# Reading an antibody interface, replacement by replacement

The target is a DDE-type integrase/transposase/recombinase from Flavobacteriaceae, possibly a single domain of it: MTRVKQPLETPKVLNECWSMDFMSDLLTDGRKVRVFNVLDDCNRKAIAIEAGLRYPTRAVMETLENLKQEIGTPKYIRSDNGSEFISKTFVNWCEKNFIEIKYT

The starting binder is an antibody Fv: VH: EVQLVESGGGLIQPGGSLRLSCAASGLTFDDLDQSWVRQAPGKGLEWVSVLQDDGDTNYAGSVKGRFTISRDNSKNTLYLQMNSLRAEDTAVYYCARNEFGRLRLVWGQGTTVTVSS VL: DIQMTQSPSSLSASVGDRVTITCRASQSIEMALNWYQQKPGKAPKLLIYAADRLQSGVPSRFSGSGSGTDFTLTISSLQPEDFATYYCQQRYDKPSRTFGPGTKVDIK

A model of the two together, with the target as the first chain:
């Protein structure tokens, strides 16, 4: 397991760093659902919780673009290196918006 | 962390050719943008060429038509083929690439090309 | 291409001085500006990226500011190891990644 070293002096400002991940859950009929979570690291509150059966990269990008329009973009995004978070679309969007990706 | 090591520099006569290599090591991923930058003796940094993530290539006007940037992803290596070399191409040549996350560049140590009669 | 200028071209300063170097772009580059330090015979070292973000391992006496066309690198208290040439580089224009001409900081 490789972890990126982080400074202990984390800013106490909203929209500085977001954390993103997926979790799994089950529908009552047994099908798996993906839940996409975006949290503000400052207060650890969810700023997006979105569910879908597949939740592909396009859906991730729609969620992030909606957040950009509503509250702006962070300086950093923390994420695992899952395929949806290493896509060219996601990485290009981050670069265009001056967001540094920090993979865990 | 990504580390870049350039090689292939040397002394060459005008009109000659050299191929520079830049081997990348460490934690690497799909190469997005990779570039060559040069610095003539006593001068500033000059952008030479970029290979973009979509495969498009671009060149500074001073080298266009003479230099070719390319890569071999199986070897994680960037190349610069330099043809029709001129005295003004004398420089230390650095390769650079984006780190994952694209806001920053990592630089190699440089390789020296000297073009003289 | 986006033209980058720097001011001053050189300066002399003493250890402990506050040093300010400016970089100007011919058109808006938003926050797409990096600052590098280069010592003779060495590769450039990244100091600041995205205009105001400090690279890991770089002392906190270095800071960057600005956006759009005007950018500043500041060294709050100059140290002996800070005597070097400093370059800005725009990363806004995808086909080119032009550099400023450099600012040499010498010991007074």
């Amino acid at each position: 397991m490789t972890r990126v070293k982080q400074p202990l002096e984390t800013p106490k400002v909203l929209n500085e760093c977001w954390s993103m991940d997926f979790m799994s859950d089950l529908l009552t009929d047994g099908r798996k659902v993906r839940v996409f979570n975006v949290l503000d690291d400052c207060n650890r509150k969810a700023i997006a919780i979105e569910a879908g059966l597949r939740y592909p990269t396009r859906a991730v990008m729609e969620t992030l673009e909606n957040l950009k329009q509503e509250i702006g973009t962070p300086k950093y995004i923390r994420s695992d290196n899952g395929s949806e978070f290493i896509s060219k679309t996601f990485v290009n969007w981050c670069e265009k918006n001056f967001i540094e990706i920090k993979y865990t | 962390e990504v580390q870049l090591v350039e090689s292939g520099g040397g002394l060459i006569q005008p009109g000659g050719s050299l191929r520079l290599s830049c081997a990348a090591s460490g934690l690497t991923f799909d190469d997005l943008d990779q570039s060559w930058v040069r610095q003539a003796p006593g001068k500033g940094l000059e952008w030479v060429s970029v290979l973009q993530d979509d495969g498009d290539t671009n060149y500074a006007g001073s080298v266009k038509g003479r230099f070719t940037i390319s890569r071999d992803n199986s070897k994680n290596t960037l190349y610069l083929q330099m043809n029709s070399l001129r005295a003004e191409d004398t420089a230390v040549y650095y390769c650079a690439r984006n780190e994952f996350g694209r806001l920053r560049l990592v630089w190699g140590q440089g390789t020296t090309v000297t073009v003289s009669s | 291409d986006i033209q980058m200028t720097q001011s001053p071209s050189s300066l002399s300063a003493s250890v402990g001085d506050r040093v300010t170097i400016t970089c100007r772009a011919s058109q808006s580059i938003e926050m797409a500006l990096n600052w590098y330090q280069q010592k003779p015979g060495k590769a450039p070292k990244l100091l600041i990226y995205a205009a105001d973000r400090l690279q890991s391992g770089v002392p906190s006496r270095f800071s960057g500011s600005g956006s759009g066309t005007d950018f500043t690198l500041t060294i709050s208290s100059l140290q002996p190891e800070d005597f070097a040439t400093y370059y800005c580089q725009q990363r806004y224009d995808k086909p080119s990644r032009t550099f400023g001409p450099g600012t040499k900081v010498d010991i007074k």

Binder residues carry H: for the heavy chain or L: for the light, numbered sequentially along each chain. Unprefixed residues belong to the target. All structures and binding effects here are model predictions, not experimental findings.

The site spans helical Ile86, Val91 and Glu95, loop residues Lys75, Phe98 and Ile99, and strand residues Glu100 and Tyr103. CDR-H3 reaches across most of it, while the light chain gathers around Phe98 and Glu100. The starting design is our first lead.

## H:L32I, H:R102P and L:Y49F

With these three replacements, is the binder predicted to become less sticky toward the target?

Result: Yes, less sticky.

In the current lead, H:Arg102 lies against Val91, hydrogen-bonds to Asn92 and forms a salt bridge with Glu95. L:Tyr49 hydrogen-bonds to Glu100, while H:Leu32 has no lasting contact. The variant cannot be placed reliably. Proline removes the charge and phenylalanine the hydroxyl, so lost polar bonds may be responsible.

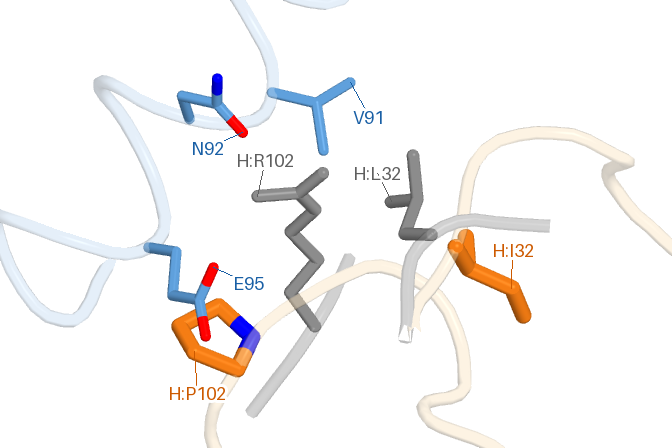
H:R102P and H:L32I on the lead's pose near Val91, Asn92 and Glu95, with old side chains gray, new ones orange and target residues blue. Throughout, dashed lines are the polar contacts of just the one model drawn; the text goes by what most predictions agree on, which may be fewer bonds.

## H:F29D, H:R102M and L:Y49K

If these replacements were made, would you expect a stronger or weaker binder?

Result: Weaker, in the prediction.

H:Phe29 in CDR-H1 rests on Ile86, a hydrophobic partner ill suited to aspartate. Methionine cannot reproduce H:Arg102's salt bridge, and lysine lacks the ring L:Tyr49 lays against Glu100. No dependable pose emerges, and any of the three could be the cause.

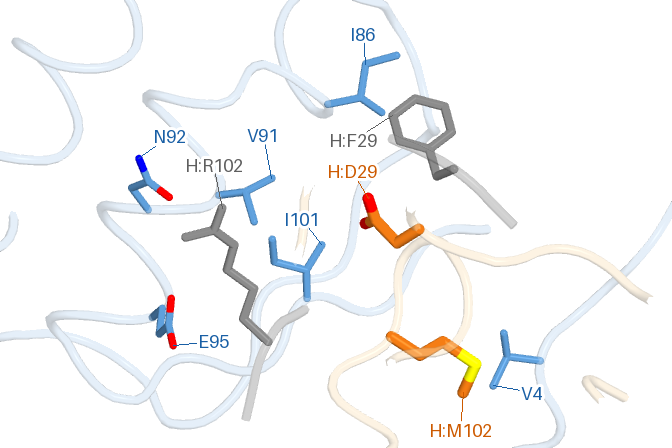
H:R102M and H:F29D on the lead's pose near Ile86, Val91 and Glu95.

## H:L103W, H:R104N and L:R53Q

Would you label this variant a predicted gain, loss or neutral for binding?

Result: Loss.

H:Leu103 nestles among Glu95, Phe98, Ile99 and Glu100, where tryptophan may be too bulky. The other replacements remove H:Arg104, which pairs with Glu100, and L:Arg53, which hydrogen-bonds to the backbone of Lys75 and Phe98. The new contacts are unresolved.

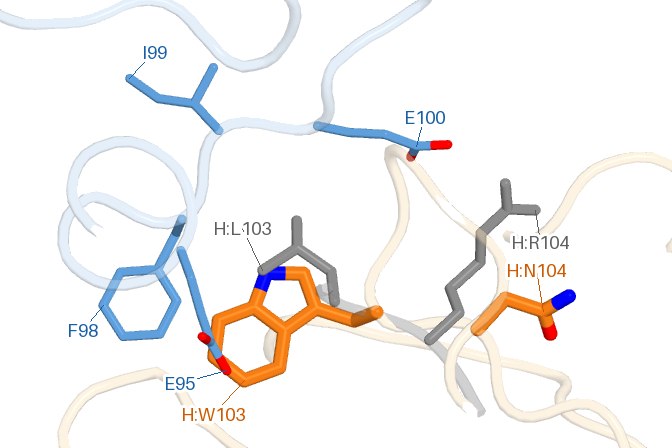
H:L103W and H:R104N on the lead's pose beside Glu95, Phe98, Ile99 and Glu100.

## H:R104N

Does modelled binding survive H:R104N intact?

Result: No, it weakens.

This replacement alone leaves the pose uncertain. Short, neutral asparagine cannot keep arginine's salt bridge, suggesting that Glu100 benefits from a positive partner.

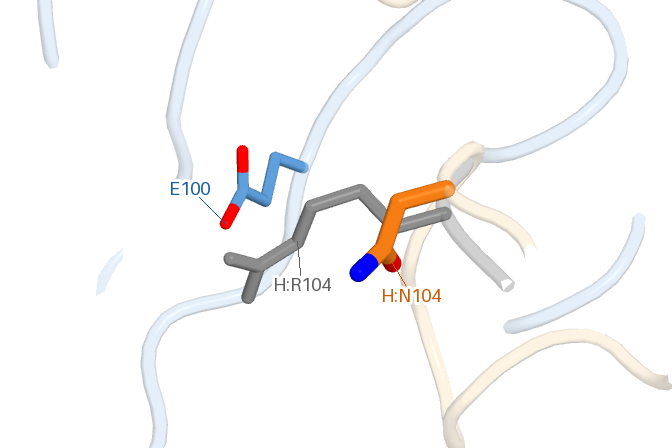
H:R104N beside Glu100.

## H:L32G, H:R102K and H:R104Y

What happens to predicted affinity when these replacements are introduced?

Result: Affinity rises, and this variant becomes the current lead.

H:Tyr104 only grazes Glu100, but H:Lys102 now lies against that glutamate and supplies the salt bridge, giving up arginine's contacts with Val91, Asn92 and Glu95. H:Gly32, like the leucine before it, makes no lasting contact. The handover may explain why losing H:Arg104 is tolerable here, though no single replacement can claim the gain.

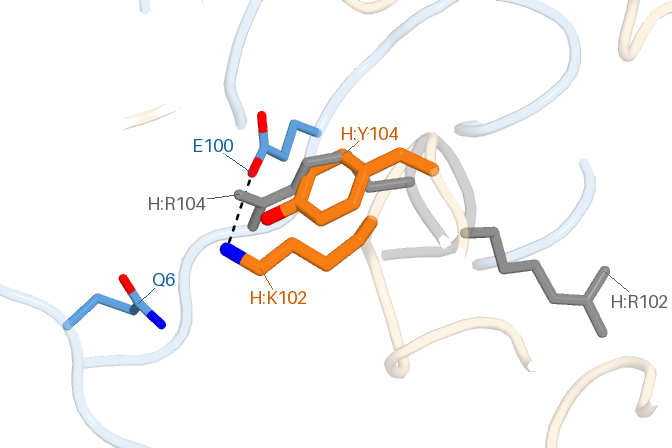
H:R102K and H:R104Y near Gln6 and Glu100, with the old binder laid onto the new pose.

## H:D53S, H:L103Y and L:M31L

Do you expect this variant to be less sticky?

Result: Yes, it is predicted to be much less sticky.

In the current lead, H:Asp53 in CDR-H2 forms a salt bridge with helical Lys88, which serine cannot keep. Tyrosine enlarges H:Leu103, and leucine reshapes L:Met31, both of which touch Phe98. With no trustworthy pose, these effects cannot be separated.

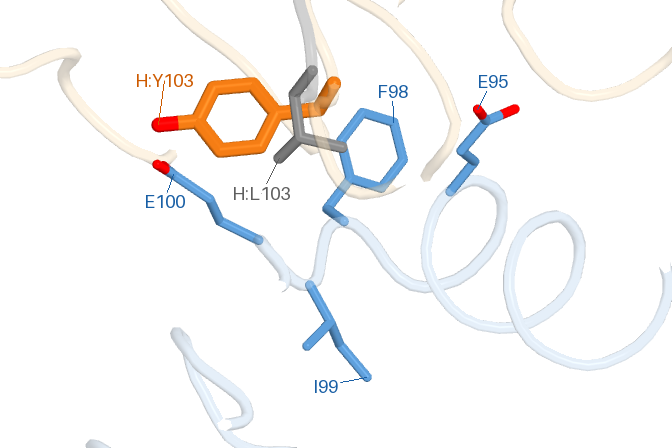
H:L103Y among Glu95, Phe98, Ile99 and Glu100.

## H:D53Y, H:Y104H and L:R53K

Would you call this variant a stronger or weaker binder?

Result: Much weaker, as modelled.

Lys88 again loses its acidic partner, while histidine replaces a tyrosine that scarcely reaches Glu100. Lysine keeps L:Arg53's charge but lacks the branched tip that may help it bond to two backbone sites. The variant's position is uncertain, so these remain possibilities.

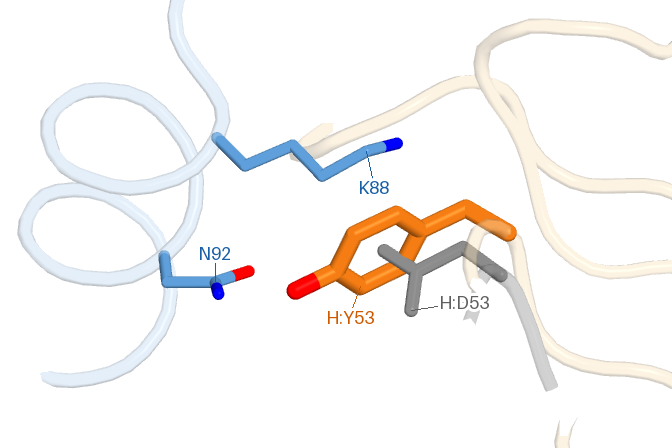
H:D53Y on the lead's pose near Lys88 and Asn92.

## H:K102T, L:E30V and L:Y49H

Is the predicted effect on binding a gain, a loss or neutral?

Result: A large loss.

Two partners of Glu100 change together: threonine removes H:Lys102's charge, and histidine has less reach than L:Tyr49. Valine also shortens L:Glu30, which leans on Phe98. No reliable pose is found, plausibly because the hold on Glu100 loosens.

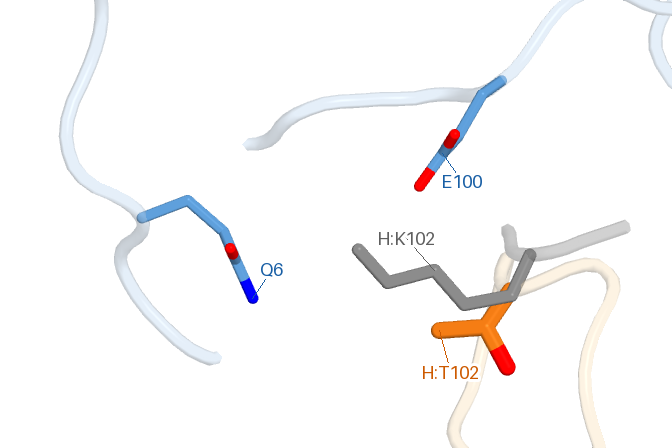
H:K102T on the lead's pose near Gln6 and Glu100.

## H:F100I, H:L103N and H:Y104K

Does predicted binding come through these CDR-H3 replacements intact?

Result: No, it weakens sharply.

H:Phe100 covers Ile86, Val91 and Tyr103, and isoleucine keeps its hydrophobic character. Asparagine makes H:Leu103's position polar, perhaps a poor match for Phe98 and Ile99. Lysine adds charge near Glu100, but the model cannot say where the new side chains settle.

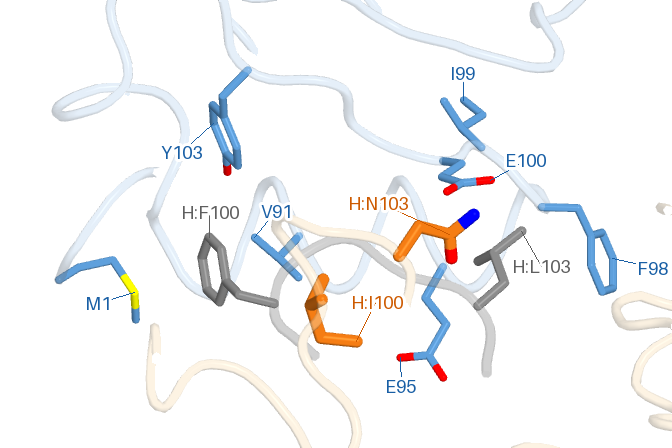
H:L103N and H:F100I on the lead's pose near Val91, Phe98, Ile99 and Tyr103.

## H:D31E, H:G101L and H:Y104K

How does computed affinity respond to these replacements?

Result: Affinity falls steeply.

H:Asp31 only brushes Lys88, and H:Tyr104 is similarly peripheral. H:Gly101, however, makes a backbone-to-backbone hydrogen bond with strand residue Ile101. Such a close approach may leave no room for leucine, although the variant offers no clear pose to check.

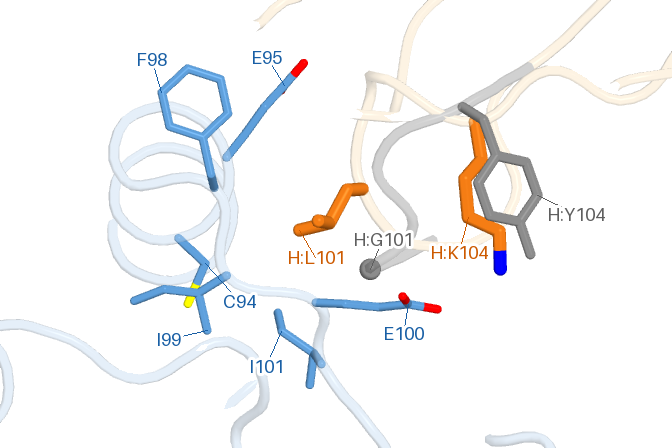
H:G101L and H:Y104K on the lead's pose near Ile99, Glu100 and Ile101.

## H:F100I

With H:F100I alone, is the binder predicted to become less sticky?

Result: No, it becomes much stickier and takes over as the current lead.

Isoleucine touches the same Ile86, Val91 and Tyr103 as phenylalanine, so the contacts alone do not explain the gain. A smaller, branched side chain may fit this hydrophobic patch better. The earlier loss involving H:F100I therefore probably depended on H:L103N, H:Y104K or both.

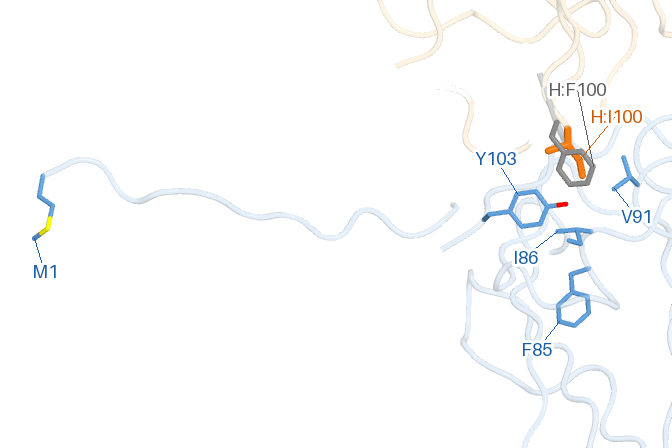
H:F100I near Ile86, Val91 and Tyr103.

## H:L103M, L:E30I and L:R53I

Should these replacements give a stronger or weaker binder?

Result: Far weaker, the model predicts.

All three original residues contact Phe98. The newcomers are hydrophobic, but isoleucine cannot make L:Arg53's hydrogen bonds to the target backbone, and methionine changes H:Leu103's shape. The pose becomes doubtful, suggesting that greasiness alone is not enough here.

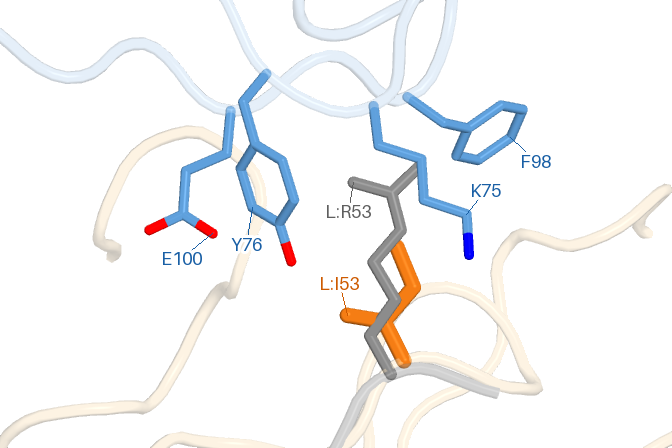
L:R53I on the lead's pose near Lys75, Tyr76, Phe98 and Glu100.

## H:D31E, H:I100N and L:K94Y

Would you forecast a gain, a loss or no change in binding?

Result: A large predicted loss.

In the current lead, H:Asp31 has no lasting contact and L:Lys94 just skims Asn92. That makes H:I100N the likeliest cause, since it offers a polar amide to Ile86, Val91 and Tyr103. It is not tested alone, however, and the new contacts are unknown.

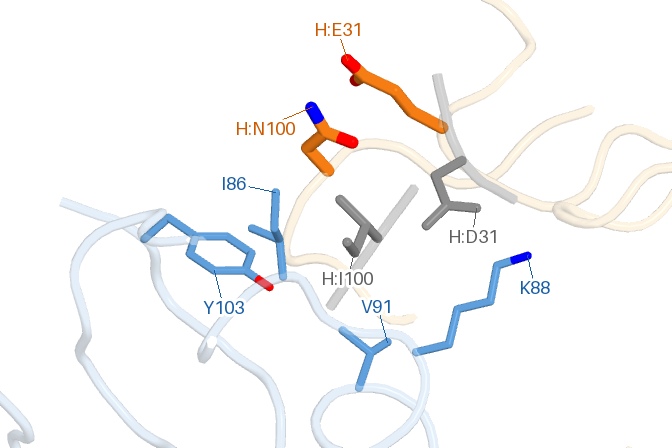
H:I100N and H:D31E on the lead's pose near Ile86, Lys88, Val91 and Tyr103.

## H:N98D, H:L105M and L:Q55K

Does modelled binding survive these replacements?

Result: Yes, and it improves, making this the current lead.

None of these positions, two in CDR-H3 and one in CDR-L2, holds a steady target contact before or after. Contacts cannot explain the gain, though an indirect effect on loop shape is conceivable.

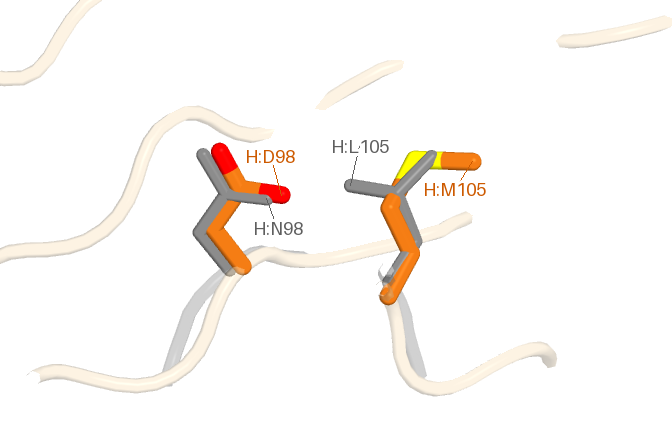
H:N98D and H:L105M, with no target residue close enough to draw.

## H:L103Y

What happens to predicted affinity with H:L103Y alone?

Result: Affinity drops sharply.

Leucine sits among Glu95, Phe98, Ile99 and Glu100, whereas with tyrosine no convincing pose is found. The larger, rigid ring probably fits poorly. Variants carrying tryptophan, asparagine or methionine here also lose ground, though always alongside other replacements.

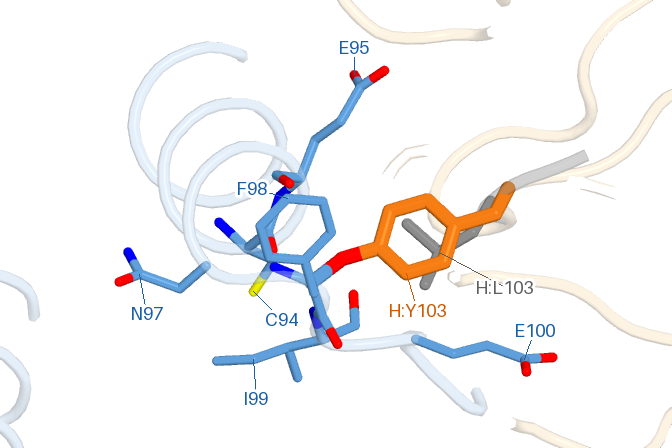
H:L103Y beside Glu95, Phe98, Ile99 and Glu100.

## What the target wants

The best design carries H:L32G, H:N98D, H:F100I, H:R102K, H:R104Y, H:L105M and L:Q55K: VH: EVQLVESGGGLIQPGGSLRLSCAASGLTFDDGDQSWVRQAPGKGLEWVSVLQDDGDTNYAGSVKGRFTISRDNSKNTLYLQMNSLRAEDTAVYYCARDEIGKLYMVWGQGTTVTVSS VL: DIQMTQSPSSLSASVGDRVTITCRASQSIEMALNWYQQKPGKAPKLLIYAADRLKSGVPSRFSGSGSGTDFTLTISSLQPEDFATYYCQQRYDKPSRTFGPGTKVDIK

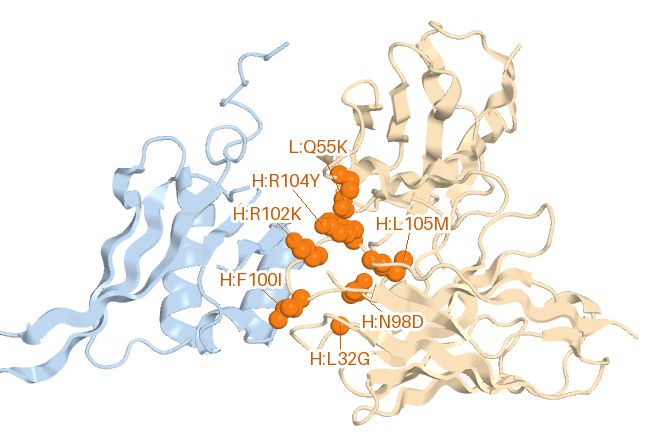
The final complex, with the target pale blue, the binder pale orange and side chains that differ from the start as orange spheres.

Its predicted binding is far better than the starting design's, with a moderately confident interface.

The predictions favor compact hydrophobic side chains at two CDR-H3 positions: H:Ile100 against Ile86, Val91 and Tyr103, and H:Leu103 against Phe98 and Ile99. Aromatic rings fare worse at both in single replacements. Between them, H:Gly101 bonds to the backbone of Ile101. H:Phe29 adds cover on Ile86, while L:Glu30, L:Met31 and L:Ala32 flank Phe98.

Around this core, the models favor complementary charges and hydrogen bonds. Glu100 takes H:Lys102 and L:Tyr49, Lys88 takes H:Asp53, Glu95 takes L:Arg91 and L:Lys94, and L:Arg53 holds the backbone of Lys75 and Phe98.

The predictions argue against leaving Glu100 without a positive partner. More tentatively, since the evidence comes from combined replacements, they discourage polar residues at H:100 or H:103, bulk at H:101, and replacing H:Asp53 or L:Arg53.